User: What is the target?

Expert: It is 6-carboxy-5,6,7,8-tetrahydropterin synthase from Clostridium, possibly one domain of it. The site spans two helical stretches and nearby acidic loops.

User: The target sequence is MNTYYKFKFYINGRHSVTFGTNKSNIHPHTWEVVLIMKTKLDEEVNFTIFEKKLEEYFSNYEGKYLNELDEFIDINPTMENMGKILCEDIKALVDDEVLILKKIEISENPMRTYIIETI

The starting nanobody is EVQLQASGGGFVQPGGSLRLSCAASGYSSTYLLMGWFRQAPGKEREFVSAINIYNPSSTYYADSVKGRFTISRDNSKNTVYLQMNSLRAEDTATYYCAPMALRDLGTSVDRIRYWGQGTQVTVSS

Predicted structure:
């Protein structure tokens, strides 16, 4: 039997994305970010410390125009690229021996979710 | 506003030691690393060391300083330290600290957005 924890976070922000030569207007989204975590050990996890780290991290995106953030100056702020950056950063935030990020899901609308499984 | 202050430089004999400090604030917490860089006269800035500010046991070193330099962090003060031991003449440089993203590791220093005042380290017999 495999067991996991699911955490959900929401980021409210705006972005403009480029597809080929076309750049979209600045428009708002609420991105849903879902994290699937596994523990290395069958022991009690202090979720308060973990959740505070993630809340602080996500606060840097909340209410922002993503294109102005340093992360996106040279990177098109698509849902996919957001997901990739969040995945690597969150892996590093939880890079201790207790929690392991197994999967991240990001969506900007209910019809489409981008999924990254870690190896 | 981003504030970066490196300090602790000085004049030292070869084989000596110095401890550098970086006080940093006002940058986005999505910069998961704080890095040390150095620039000798007439050369480009180069990476020296970095530490993960959320997980201080996660550290990175340039090959030229591995085993001699140790990076650490004070959890309560947002201060990062670089302990430099077994100093050599080629370590003579101005040392800078800067916030780094994970993706900045192993890339050109041109990706670094914020630089503060450096601190001079001079190693001479």
């Amino acid at each position: 039997m495999n067991t996991y924890y699911k955490f959900k976070f929401y980021i409210n922000g705006r972005h403009s994305v480029t597809f080929g030569t076309n750049k979209s207007n600045i428009h708002p989204h609420t991105w849903e970010v879902v994290l699937i975590m596994k523990t290395k050990l069958d022991e009690e996890v202090n979720f308060t410390i973990f959740e505070k780290k993630l809340e602080e991290y996500f606060s840097n995106y909340e209410g922002k125009y993503l294109n102005e953030l340093d992360e996106f100056i040279d990177i098109n702020p698509t849902m996919e690229n957001m997901g990739k950056i969040l995945c690597e950063d969150i892996k590093a935030l939880v890079d201790d021996e207790v929690l392991i990020l197994k999967k991240i899901e990001i969506s900007e609308n209910p019809m489409r979710t981008y999924i990254i499984e870690t190896i | 506003e981003v504030q970066l202050q490196a300090s602790g430089g000085g004049f030292v004999q070869p084989g000596g030691s110095l401890r550098l400090s970086c006080a940093a604030s006002g940058y986005s917490s999505t910069y998961l690393l704080m890095g040390w860089f150095r620039q000798a006269p007439g050369k480009e800035r180069e990476f020296v060391s970095a530490i993960n500010i959320y997980n201080p046991s996660s550290t990175y070193y340039a090959d030229s300083v591995k085993g001699r330099f140790t990076i650490s962090r004070d959890n309560s003060k947002n201060t990062v330290y670089l302990q430099m031991n077994s100093l050599r003449a080629e370590d003579t440089a101005t040392y800078y600290c800067a916030p780094m993203a994970l993706r900045d590791l192993g890339t050109s220093v041109d990706r670094i957005r914020y630089w503060g005042q450096g601190t001079q380290v001079t190693v001479s017999s």

How should I read your answers?

Expert: All structures and binding effects here are computed predictions, not experimental findings. Numbering is sequential along each chain. Each mutant is compared with the template, the best design so far. Replacements are always in the binder, and the residues it contacts are the target's.

User: What about p.Thr30Gln/p.Tyr54Gln? In CDR1, Thr30 touches the target's Tyr57, Asn60 and Tyr61 and hydrogen-bonds to Glu71. In CDR2, Tyr54 rests on Leu93.

Expert: This is expected to hurt badly, and no reliable pose emerges. Flexible, polar glutamines may cover these partly hydrophobic surfaces poorly.

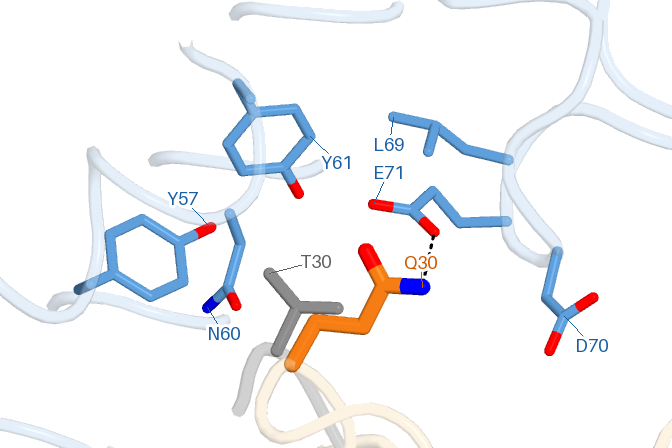
Binder p.Thr30Gln near Tyr57, Asn60 and Glu71, with the old side chain gray, the new one orange and target residues blue. In every panel, a dashed line is a polar contact in that particular model; the text counts only contacts that most of the models share.

User: And p.Ser28Lys/p.Thr30Leu? Ser28 hydrogen-bonds to the target's Asn60.

Expert: Little change is expected, so the template stays. Lys28 grazes Lys64 and Leu69, while Leu30 lies against Tyr57 and Asn60. Binder Ser29 trades its bond to Asn60 for one to the Asp70 backbone, perhaps offsetting the losses.

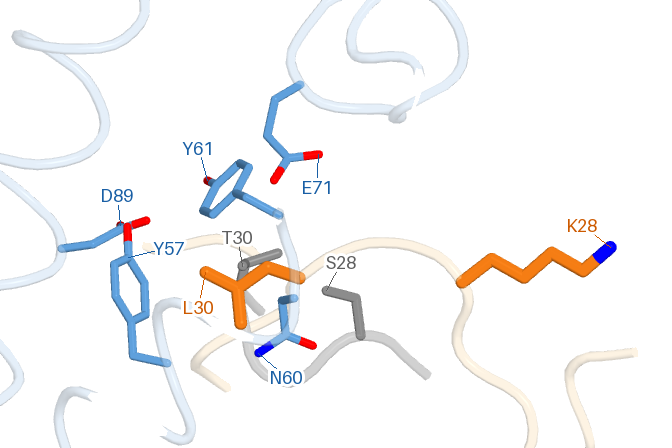
Binder p.Ser28Lys/p.Thr30Leu near target Tyr57, Asn60 and Glu71.

User: What does p.Tyr54Met/p.Tyr114Ser do? Tyr54 covers Leu93, and Tyr114 in CDR3 hydrogen-bonds to Asp70.

Expert: It is expected to be neutral and is not kept. Met54 touches Lys53, Glu56, Tyr57 and Leu93, and its backbone bonds to Lys53. That broader contact may compensate for Ser114 having no lasting partner.

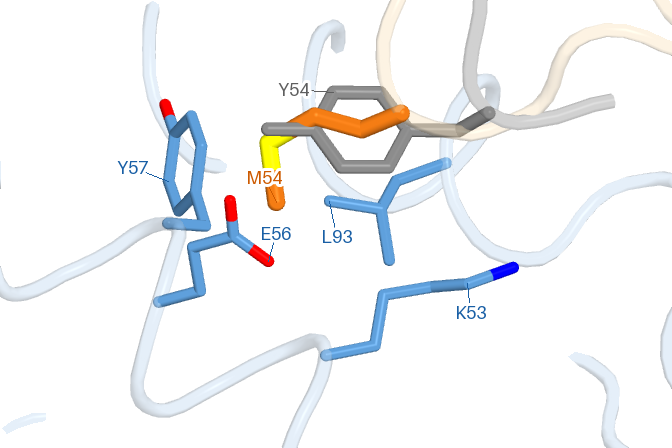
Binder p.Tyr54Met with target Lys53, Glu56, Tyr57 and Leu93.

User: How about p.Ser29Ala/p.Tyr114Phe? The original hydroxyls bond to Asn60 and Asp70, respectively.

Expert: The pair is expected to hurt, leaving the pose uncertain. Both bonds also disappear in the previous, neutral mutant, so their loss alone does not explain this.

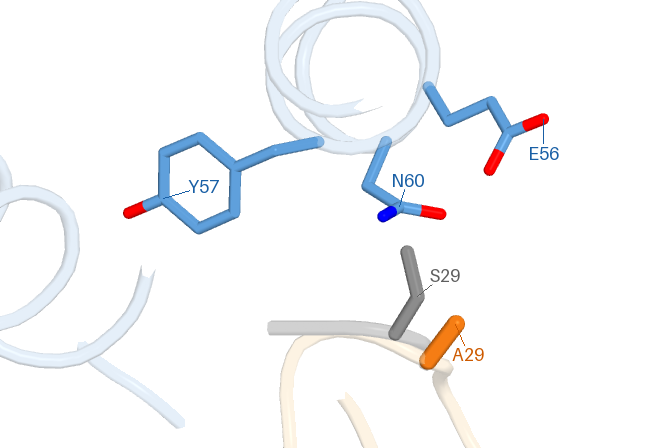
Binder p.Ser29Ala near target Glu56, Tyr57 and Asn60.

User: Consider p.Tyr54Val/p.Arg103Gln/p.Arg113Ala. Tyr54 meets Leu93. In CDR3, Arg103 touches Ile75 and bonds to the Glu71 backbone, while Arg113 touches Asp70 and Ile73 and forms a salt bridge with Asp74.

Expert: Expect it to hurt severely. No dependable pose results, plausibly because two positive charges facing an acidic loop are gone.

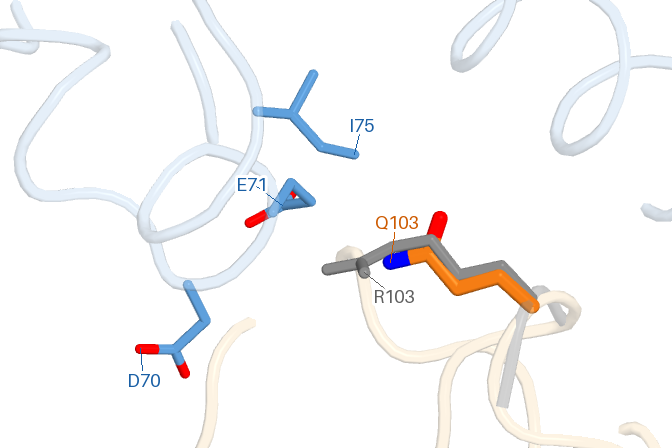
Binder p.Arg103Gln, laid onto the template's pose, near target Asp70, Glu71 and Ile75.

User: And p.Tyr31Pro/p.Asn55Asp? Tyr31 hydrogen-bonds to Asp70, and Asn55 to the backbone of Ala92 and Leu93.

Expert: These are expected to hurt greatly, with no convincing pose. Proline may distort CDR1, and aspartate cannot donate hydrogen bonds to backbone carbonyls. The target's Asp95 and Asp96 may also repel it.

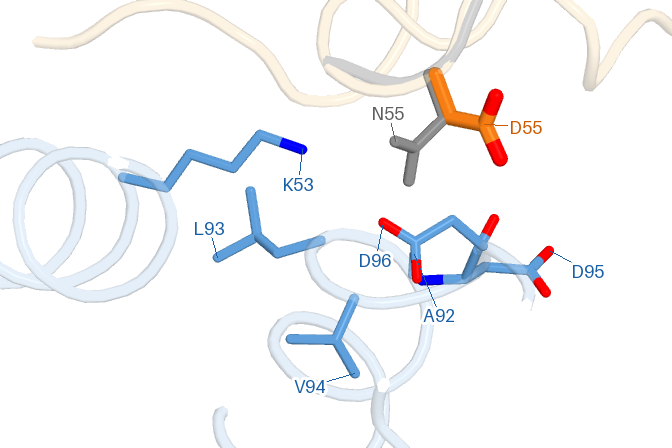
Binder p.Asn55Asp, laid onto the template's pose, near target Ala92, Leu93, Asp95 and Asp96.

User: What of p.Asn55Arg/p.Leu102Ser? Asn55 has those backbone bonds, and Leu102 in CDR3 leans on Glu88 and Ala92.

Expert: The mutant is expected to hurt, and its placement is unclear. Arginine may be too long for those bonds, while serine gives up nonpolar surface.

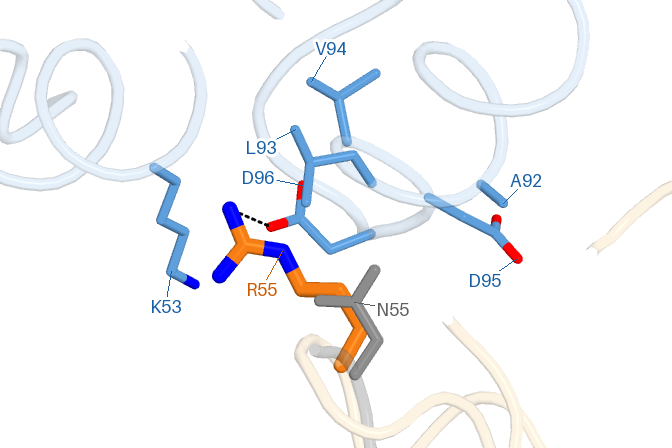
Binder p.Asn55Arg near target Ala92, Leu93 and Asp95.

User: And p.Leu102His/p.Arg113Val, at the contacts with Ala92 and Asp74?

Expert: This is also expected to hurt, without a trustworthy pose. Losing the charge beside the acidic loop could be responsible, as could the polar ring at 102.

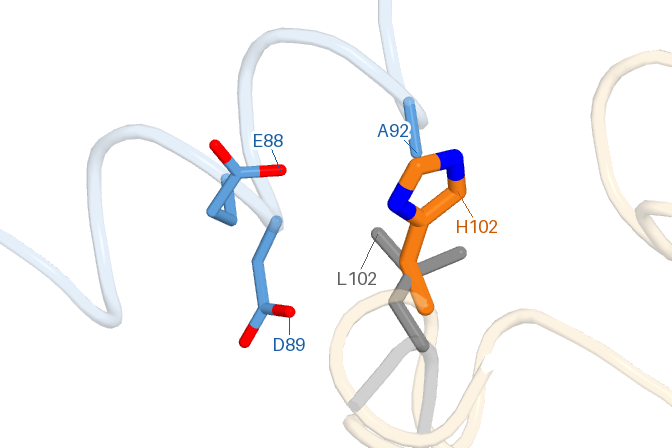
Binder p.Leu102His near target Glu88, Asp89 and Ala92.

User: How does p.Ser29Gly/p.Tyr54Arg/p.Leu102Ile fare? The old residues contact Asn60, Leu93 and the Glu88–Ala92 patch, respectively.

Expert: Together they are expected to hurt, and the pose is unresolved. Glycine may loosen CDR1, and arginine may suit Leu93 and the target's nearby Lys53 poorly.

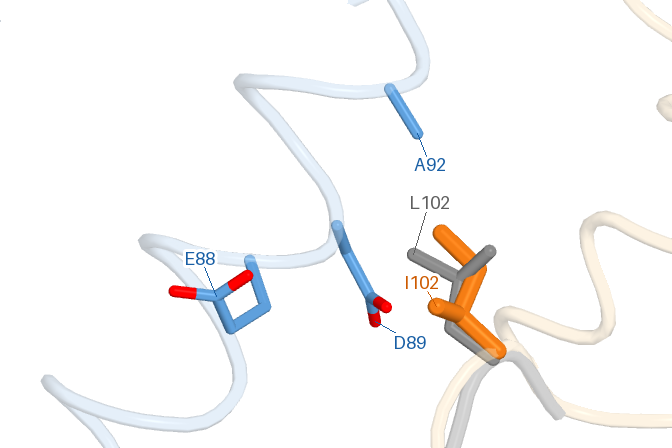
Binder p.Leu102Ile, laid onto the template's pose, near target Glu88, Asp89 and Ala92.

User: What about p.Leu32Ile/p.Asn55Gln? Leu32 in CDR1 sits against Asp89 and Leu93, and Asn55 bonds to the target's backbone.

Expert: This pair is expected to help and becomes the template. Ile32 keeps both contacts and adds Tyr57. Gln55 lies against Leu93 and bonds to its backbone, while binder Tyr54 gains a backbone bond to Lys53. Reshaping the side chains while keeping their chemistry probably improves the fit.

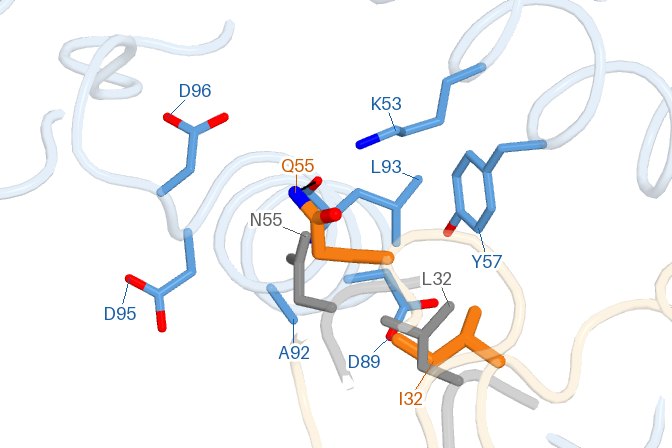
Binder p.Leu32Ile/p.Asn55Gln with target Tyr57, Asp89 and Leu93.

User: From there, p.Ser29Asn/p.Arg113Lys? Ser29 now only brushes Asn60, and Arg113 touches Asp70 and Ile73.

Expert: It is expected to hurt. Asn29 touches Asn60 and bonds to it through its backbone, but Lys113 keeps only Asp70. Binder Gln55 loses its bond to Leu93, which may outweigh the gain.

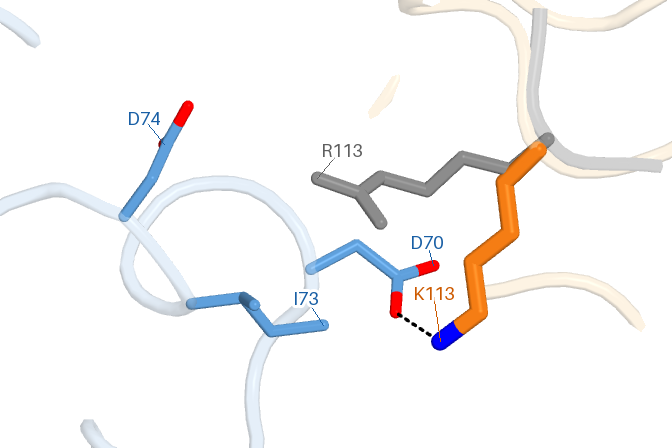
Binder p.Arg113Lys near target Asp70, Ile73 and Asp74.

User: And p.Thr30His/p.Ile32His/p.Asn52Thr? Thr30 contacts Asn60, Tyr61 and Glu71, and Ile32 contacts Tyr57, Asp89 and Leu93. Asn52 in CDR2 skims Ala92 and Leu93.

Expert: They are expected to hurt substantially. The binder shifts: His30 meets Leu69 and Glu71, His32 meets Tyr57 and Asn60, and Thr52 has no stable partner. Binder positions 32, 54 and 55 all lose their Leu93 contacts, suggesting that this hydrophobic patch is an anchor.

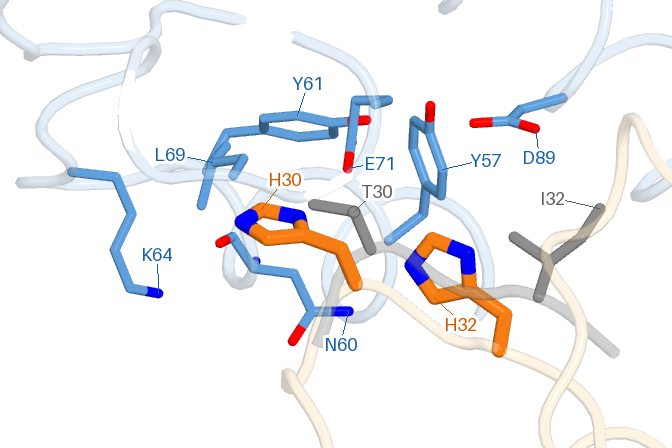
Binder p.Thr30His/p.Ile32His near target Tyr57, Asn60, Leu69 and Glu71.

User: What happens with p.Ser28Asp/p.Ala101Lys/p.Arg113Lys? Ser28 grazes Leu69 and Asp70, Ala101 in CDR3 has no regular partner, and Arg113 touches Asp70 and Ile73.

Expert: The combination is expected to help, making it the template. In a shifted pose, Asp28 touches Asn60, while Lys101 and Lys113 form salt bridges with Glu71 and Asp70. Better charge pairing is the likely reason. Lys113 also appears in a losing mutant, so it cannot take the credit alone.

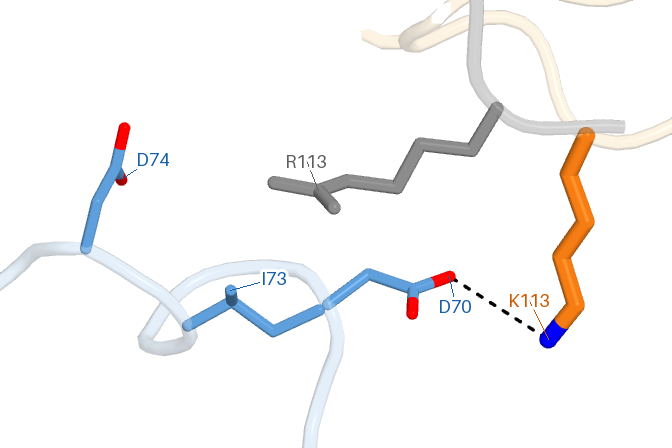
Binder p.Arg113Lys with target Asp70, Ile73 and Asp74.

User: How about p.Ser29Thr/p.Tyr31Glu? Ser29 now touches Glu56 and bonds to Asn60, while Tyr31 hardly reaches Asp70.

Expert: Expect this to hurt. Thr29 keeps those contacts and adds a bond to the Tyr57 backbone, but Glu31 finds no partner and binder Lys101 loses its bridge to Glu71. Extra negative charge near the acidic loop may be the cause.

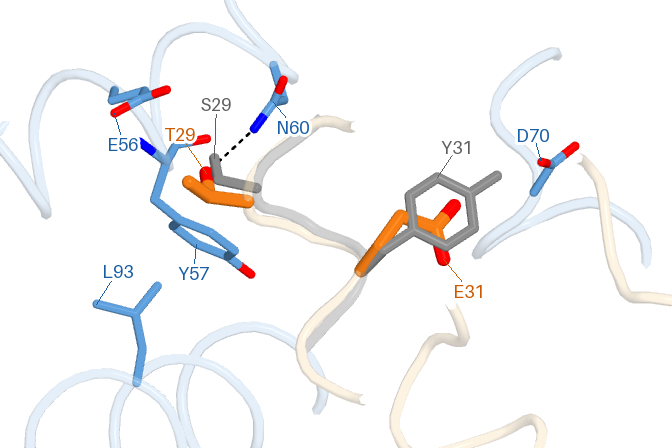
Binder p.Ser29Thr/p.Tyr31Glu near target Glu56, Tyr57, Asn60 and Asp70.

User: And p.Thr30Gln/p.Lys101Asn? Thr30 rests on Tyr57 and Asn60, and Lys101 pairs with Glu71.

Expert: This is expected to hurt heavily, with no credible pose. Asparagine cannot form the salt bridge, and Gln30 again accompanies a large drop, so both are suspect.

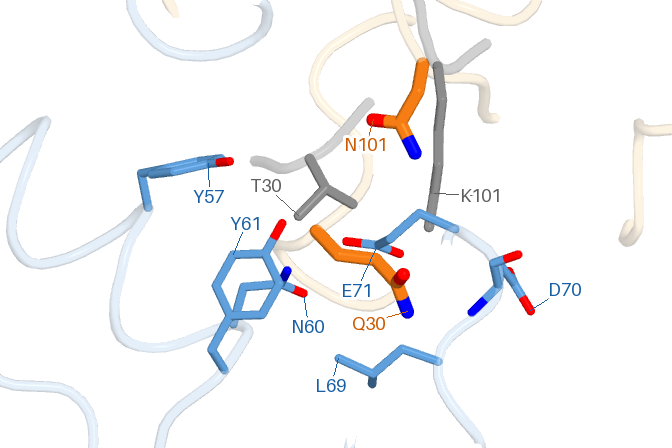
Binder p.Thr30Gln/p.Lys101Asn near target Tyr57, Asn60 and Glu71.

User: What about p.Leu102Val/p.Thr107Ala? Leu102 touches Glu88 and Ala92, while Thr107 in CDR3 makes no persistent contact.

Expert: The pair is expected to help and is kept. Val102 only skims Glu88, Asp89 and Ala92, and Ala107 stays unengaged. Binder Gln55 swaps bonds to the backbone of Lys91 and Ala92 for one to Leu93. The contacts do not clearly explain the gain.

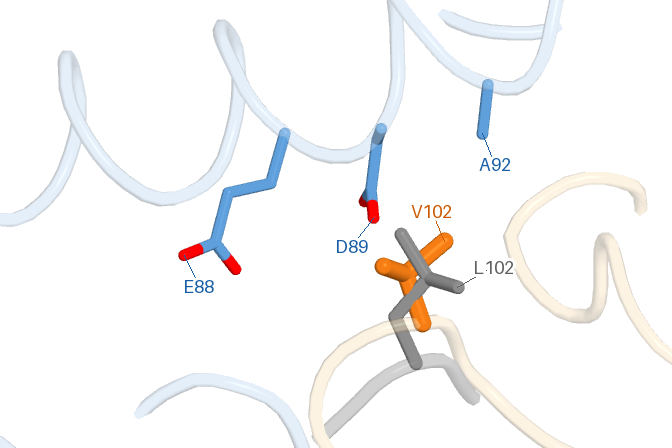
Binder p.Leu102Val near target Glu88, Asp89 and Ala92.

User: Which design is best overall?

Expert: That one, carrying p.Ser28Asp/p.Leu32Ile/p.Asn55Gln/p.Ala101Lys/p.Leu102Val/p.Thr107Ala/p.Arg113Lys. It is predicted to be far better than the start, with a confidently modelled interface.

Its sequence is EVQLQASGGGFVQPGGSLRLSCAASGYDSTYILMGWFRQAPGKEREFVSAINIYQPSSTYYADSVKGRFTISRDNSKNTVYLQMNSLRAEDTATYYCAPMKVRDLGASVDRIKYWGQGTQVTVSS

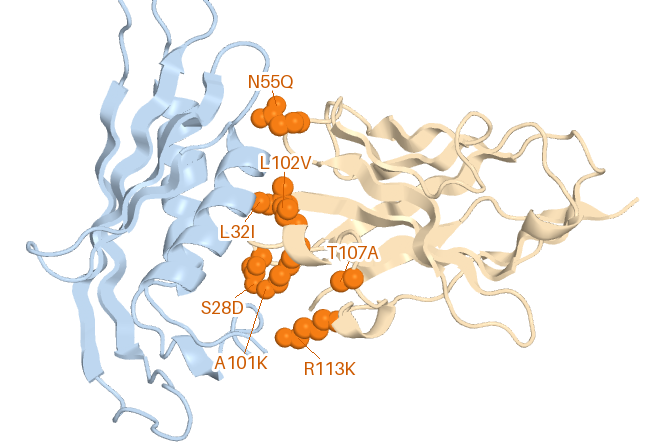
The whole final complex, with the target pale blue, the binder pale orange and side chains that differ from the start as orange spheres.

User: So what does this target want?

Expert: The predictions favor positive CDR3 side chains along its acidic loop: Lys101 at Glu71, Lys113 at Asp70, and Arg103 and Arg111 at Asp74. They favor hydrophobic cover over the target's Leu93, from Ile32 and from tyrosine, or perhaps methionine, at 54. Neutral amides, Asn52 and Gln55, bond to the target's backbone at Ala92, Leu93 and Asp95. Small hydroxyl residues, Ser29 and Thr30, suit the helix bearing Glu56, Tyr57 and Asn60.

Replacements always come in groups, so individual effects remain inferences. Still, the predictions argue against removing positive charges from CDR3, replacing Ser29, or introducing glutamate at 31, a charge at 54 or 55, glutamine or histidine at 30, or a polar residue at 32 or 102.